Student: What is the starting design, and how does it sit on its target?

The target, an S1 motif domain-containing protein from Actinocorallia, or possibly one domain of it: MQRFEVESLALLPGQRVQAKVLSHEPWGLMTSIEGYEHLGSSIDLFQQGAPPPSHEQWPELYPVGSAIDAVVMRISREHAPAWVRLSIRPEELQAFRVMCDFCLKSTILSPGGDGLVLDIRSNDGAGATTVIAHRECLVERVSPGSVGQQARIRKVGRP

The starting minibinder, 63 residues long: MDSYELFDKVYELYKKLLEEGKTPEEITREIFKELGFDKLSDEEKIYVQQLLESFHYIFLGID

A model of the two together, with the target as the first chain:
């Protein structure tokens, strides 16, 4: 599938997506990813060892037609259509994501991602820490123009 | 076939074959044979394939 190969290469493991619940199945949720409706996708809730929420709770927790924040775990291409496996488990969200220290939602630190690494040091040099931020979260919380000055300086200072 | 009926049938077969020590390939082959996979609708085929991939991952750790 030529279209799948192009679009699936745009999806990465660890990427957050909005998954619309299409149906409840005994093993989990059939879903549709906004912008990738030609791909199959699902959330596996059936597990050995770590039981999911009771199936009776799913209509309230995961209503059909609702959107769920999920993370891409893997993409299977062995069969048509190609299939995206998603997770909503807190452990897996944390394992694949670095949390924004401003909004506590996940970021992607790879090139082209939305995460920034900020090294903050005390003026006396006694303390240093690293925080992770969405670019937008940083911009929203600094003085107007501070990050824009960086962007404006970068545009002007390029030459 | 109703997806819950299909799930139950595949799950019971999967557990049995797993207890018999069958490989993932043997499990898939025997389940396809028992279901008459080639006679399933396209939607049913996709469902069974995705269910087996889930079971291989959950029970055997295979992607």
């Amino acid at each position: 599938m030529q279209r799948f190969e192009v679009e699936s290469l745009a999806l990465l493991p660890g990427q957050r997506v909005q998954a619309k619940v299409l149906s409840h199945e005994p093993w989990g949720l059939m879903t549709s990813i906004e912008g990738y409706e030609h791909l199959g996708s699902s959330i596996d809730l059936f597990q050995q060892g770590a039981p999911p929420p009771s199936h009776e709770q799913w209509p309230e927790l995961y209503p059909v037609g609702s959107a769920i924040d999920a993370v891409v775990m893997r993409i299977s291409r062995e069969h048509a259509p190609a299939w995206v496996r998603l997770s909503i488990r807190p452990e897996e969200l944390q394992a694949f994501r670095v949390m924004c220290d401003f909004c506590l939602k996940s970021t992607i630190l790879s090139p082209g991602g939305d995460g920034l690494v900020l090294d903050i040091r005390s003026n006396d040099g006694a303390g240093a820490t690293t925080v992770i931020a969405h670019r937008e979260c940083l911009v929203e919380r600094v003085s107007p123009g501070s990050v824009g000055q960086q962007a404006r300086i970068r545009k002007v200072g390029r030459p | 076939m109703d997806s819950y009926e299909l799930f139950d049938k595949v799950y019971e077969l999967y557990k049995k074959l797993l207890e018999e020590g069958k490989t993932p390939e043997e499990i898939t082959r025997e389940i396809f044979k028992e279901l008459g996979f080639d006679k399933l609708s396209d939607e049913e085929k996709i469902y069974v394939q995705q269910l087996l991939e889930s079971f291989h991952y959950i029970f055997l750790g295979i992607d």

Tutor: The model cannot place it with confidence. All structures and effects on binding here are predictions, not measurements.

Student: What does Q50M+E53S do to the binder?

Tutor: It is predicted to bind more weakly. Both substitutions are in helix 3, but neither design has a reliable placement, so contacts cannot explain why.

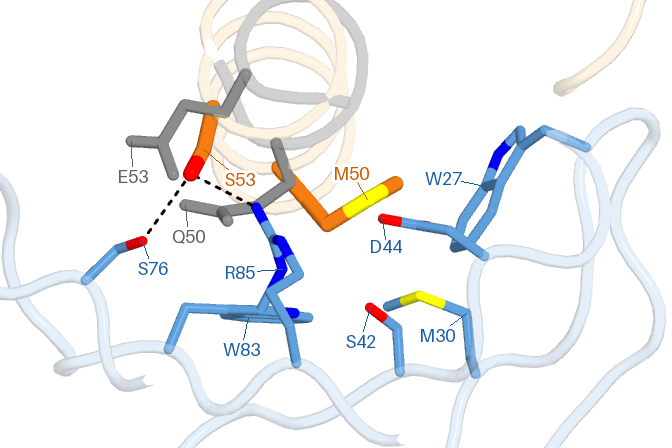
Q50M+E53S near target W27, W83 and R85, with old side chains gray, new ones orange and target residues blue. These views use one predicted model apiece and draw its polar contacts as dashes; only those that persist from model to model count as bonds in the text.

Student: And Q49A+Y57F?

Tutor: This is a poorer predicted binder. Helix 3 gives up an amide and a hydroxyl, and its position remains uncertain.

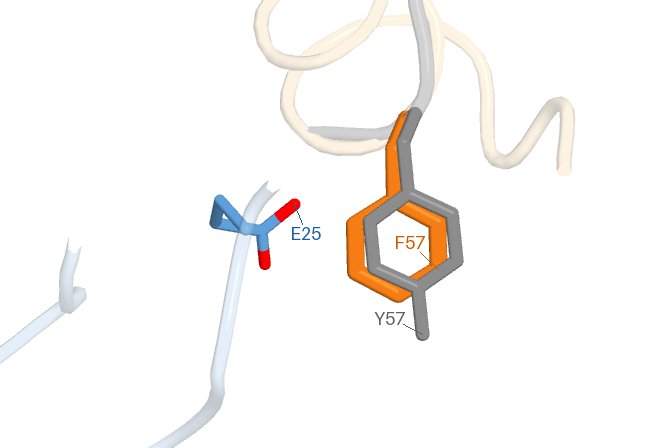
Y57F near target E25, with the old binder overlaid on the new pose.

Student: What about I46Y+Y47W?

Tutor: By the model, it is less likely to bind. Larger aromatics on helix 3 bring no dependable interface.

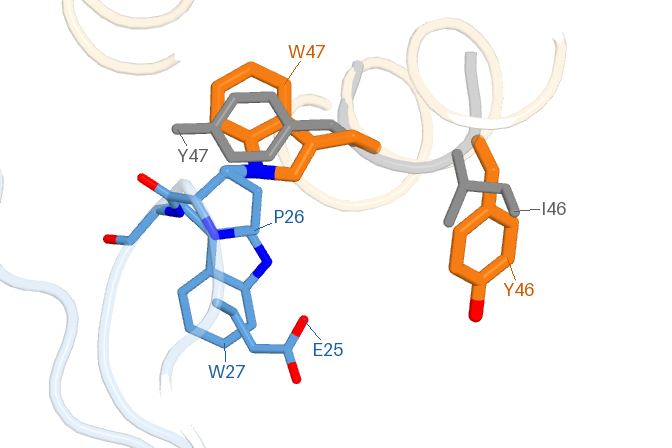
I46Y+Y47W near target E25, P26 and W27, with the old binder overlaid on the new pose.

Student: Y11W+L51I?

Tutor: Predicted binding is weaker. A bigger ring in helix 1 and shifted branching in helix 3 leave the placement unresolved.

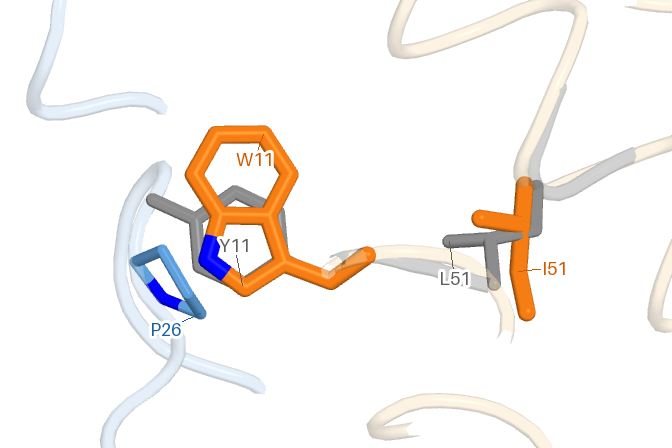
Y11W+L51I near target P26, with the old binder overlaid on the new pose.

Student: How does L51M+I58S fare?

Tutor: It is predicted to bind more tightly and replaces the start as the parent, the design that further substitutions build on. A pose emerges: M51 lies against target W27, while S58 nestles against target F46 and Q47 and hydrogen-bonds to the backbone there. Flexible methionine may suit the ring, and small serine may allow a close approach, but their contributions cannot be separated.

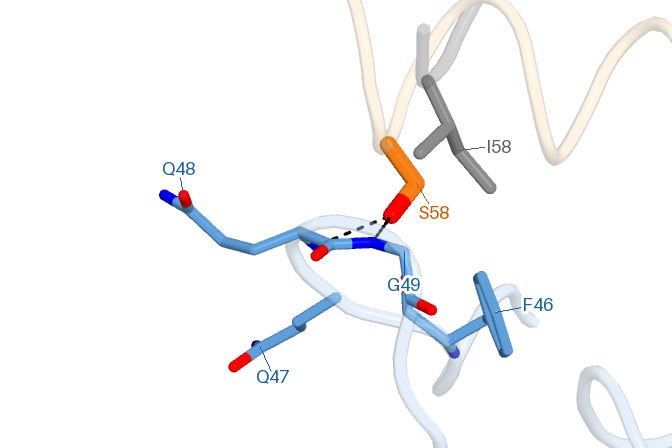
I58S beside target F46, Q47, Q48 and G49.

Student: What happens with Y4S+Q49L?

Tutor: Binding is predicted to weaken, and the pose becomes uncertain. The parent's Y4 rests on target P26, and its Q49 hydrogen-bonds to target H79. Serine lacks the ring, and leucine the amide.

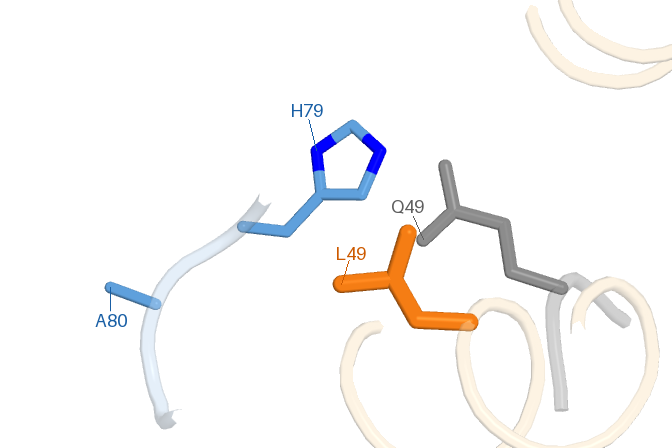
Q49L near target H79 and A80.

Student: And Y4E+E53K?

Tutor: It is far less likely to bind, by the model, with no clear placement. Besides removing the ring from target P26, it turns E53's salt bridge with target R85 into a possible repulsion.

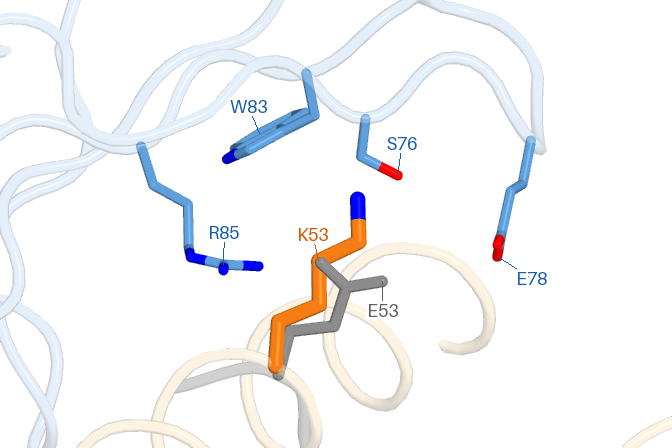
E53K near target E78, W83 and R85, overlaid on the parent's pose.

Student: Y57V+S58R?

Tutor: That is a much poorer predicted binder, without a trustworthy pose. Valine cannot reproduce Y57's hydrogen bonds to target R89 and E92, and arginine may be too large for serine's place beside target F46.

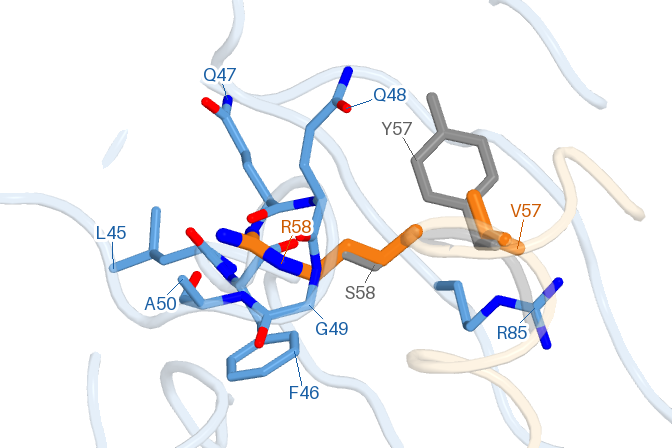
Y57V+S58R near target F46, Q47 and R85, overlaid on the parent's pose.

Student: What about F7W+F59L?

Tutor: The model expects weaker binding and cannot settle the pose. The parent's F7 touches target P26, W27 and F46, and its F59 touches target F46 and G49. Enlarging one and shrinking the other may spoil this hydrophobic fit.

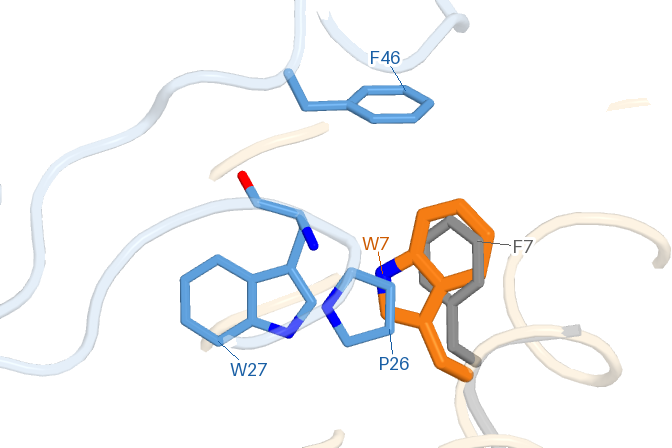
F7W near target P26, W27 and F46, overlaid on the parent's pose.

Student: Y11K+Q50F?

Tutor: It is less likely to bind, by the model, and its placement is doubtful. Lysine puts a charge where Y11 meets target F46 and G49, and phenylalanine cannot make Q50's hydrogen bond to target W83.

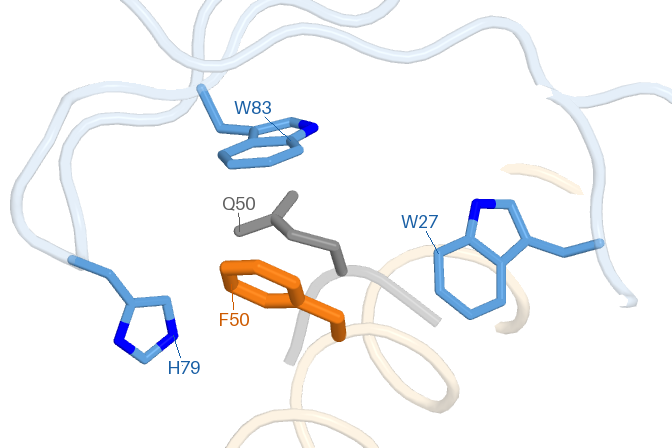
Q50F near target W27, H79 and W83.

Student: And Y11L+E12A?

Tutor: This design is predicted to bind far more tightly and becomes the parent. L11 keeps the contact with target F46 but gives up tyrosine's hydrogen bond to the G49 backbone, while binder Y4 gains one to target H55. Leucine may fit F46 more comfortably. Position 12 has no lasting target contact before or after, but helix-favoring alanine could help indirectly.

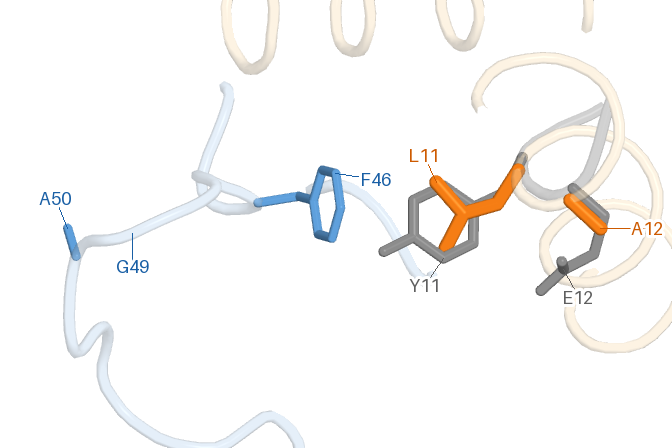
Y11L+E12A near target F46, G49 and A50.

Student: What does F7E+S58N do?

Tutor: Predicted binding is much weaker, with no reliable pose. Glutamate brings charge into F7's hydrophobic surroundings, and asparagine may crowd the target's F46 and Q48 backbone, where S58 hydrogen-bonds.

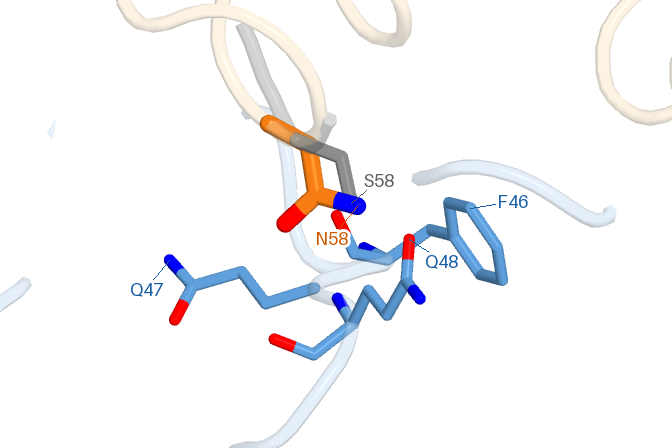
S58N near target F46, Q47 and Q48, overlaid on the parent's pose.

Student: Y4F+Y57M?

Tutor: It is a poorer predicted binder. F4 still touches target P26 and H55 but loses the hydrogen bond to H55. M57 only grazes target D44 and R85, without tyrosine's bonds to R89 and E92. New contacts, including a salt bridge from binder E53 to target R74, apparently do not compensate.

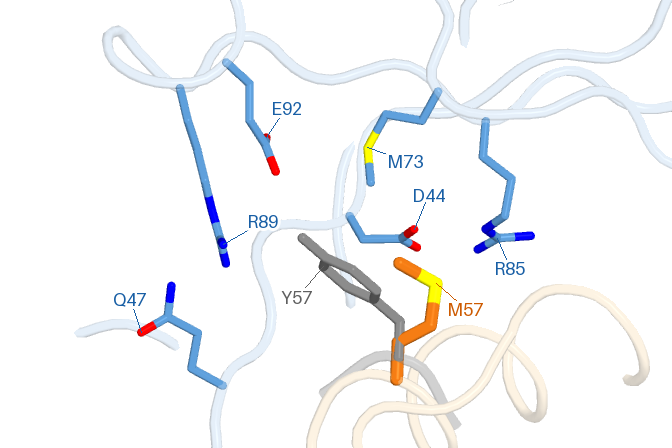
Y57M among target D44, R85, R89 and E92.

Student: How about S3K+Q50W?

Tutor: The model makes it far less likely to bind. Like serine, K3 touches target P26, and it adds a salt bridge to E25 and a hydrogen bond to the H24 backbone. W50 lies against target W27, M30 and W83 but loses glutamine's hydrogen bonds to W83 and R85. Binder Y4, I46 and Y47 also lose contacts, so the added bulk may disturb the fit.

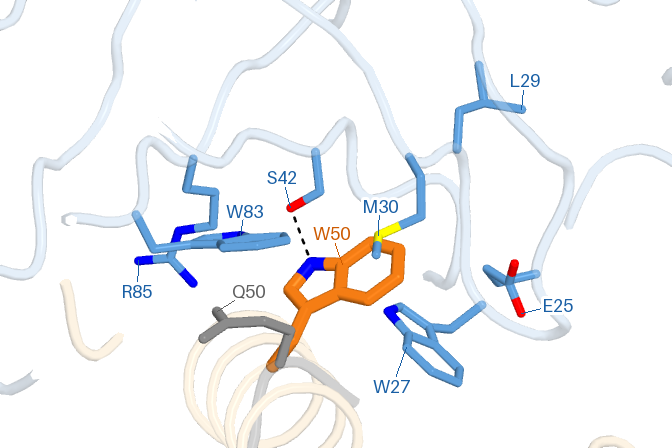
Q50W among target W27, M30, W83 and R85.

Student: Q50I+S54F?

Tutor: It is predicted to bind much more weakly. I50 reaches target M30 but lacks glutamine's side-chain hydrogen bonds, and F54 trades serine's bond to target D44 for broader packing. Despite gains elsewhere, binder F7 and L11 lose touch with target F46, perhaps displaced by the new ring.

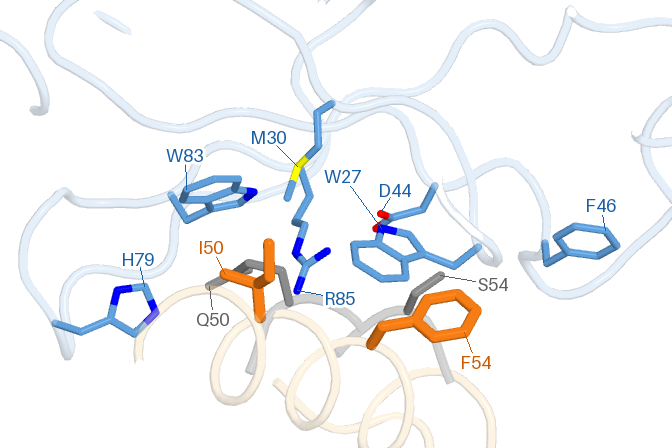
Q50I+S54F among target W27, D44, F46 and W83.

Student: And Y4Q+E53Q?

Tutor: This is a far poorer predicted binder, with an uncertain placement. The parent's E53 only brushes target R85, so losing Y4's ring against target P26 and H55 may matter more, though that is not isolated.

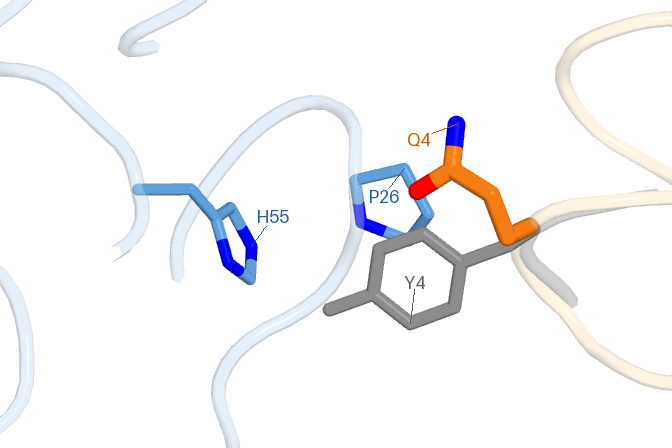
Y4Q near target P26 and H55.

Student: What about S3K+E53S?

Tutor: Tighter binding is predicted, so both are kept. K3 again adds bonds to target H24 and E25, and S53 hydrogen-bonds to target R85, which glutamate hardly reached. The pose shifts: binder Q50 gains target M30 and Y57 gains R74 and R85, while Y4 loses its bond to H55 and I46 leaves P81 and W83. Each substitution also appears in a poorer design, so context seems to matter.

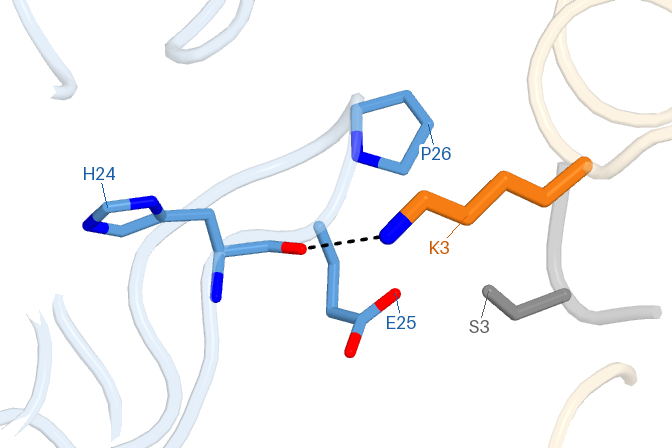
S3K beside target H24, E25 and P26.

Student: Which design is best overall?

Tutor: That one, carrying S3K+Y11L+E12A+L51M+E53S+I58S. It has a confidently modelled interface and is a far better predicted binder than the start.

Its sequence: MDKYELFDKVLALYKKLLEEGKTPEEITREIFKELGFDKLSDEEKIYVQQMLSSFHYSFLGID

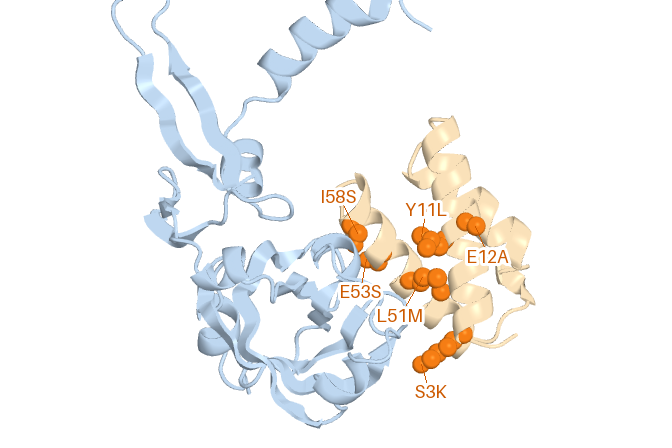
The final complex, target pale blue and binder pale orange, with side chains changed from the start as orange spheres.

Student: So what does this target want from a binder?

Tutor: The predictions favor hydrophobic cover for target P26, W27 and F46. Binder Y4 rests on P26, Y47 and M51 on W27, and L11, F55 and F59 on F46, with F7 spanning all three.

Around that patch, they favor polar partners: K3 for target E25, Q50 near M30, and small serines at 53, 54 and 58, meeting R85, D44 and F46 respectively. Binder Y57 lies against target R74 and R85 and hydrogen-bonds to the G112 backbone, while binder D63 forms a salt bridge with R85.

Because substitutions come in pairs, these preferences are inferred. The predictions argue against losing the tyrosines at 4 and 57, putting charge at 7 or 11, placing lysine at 53, making 50 hydrophobic, or enlarging the serines at 54 and 58.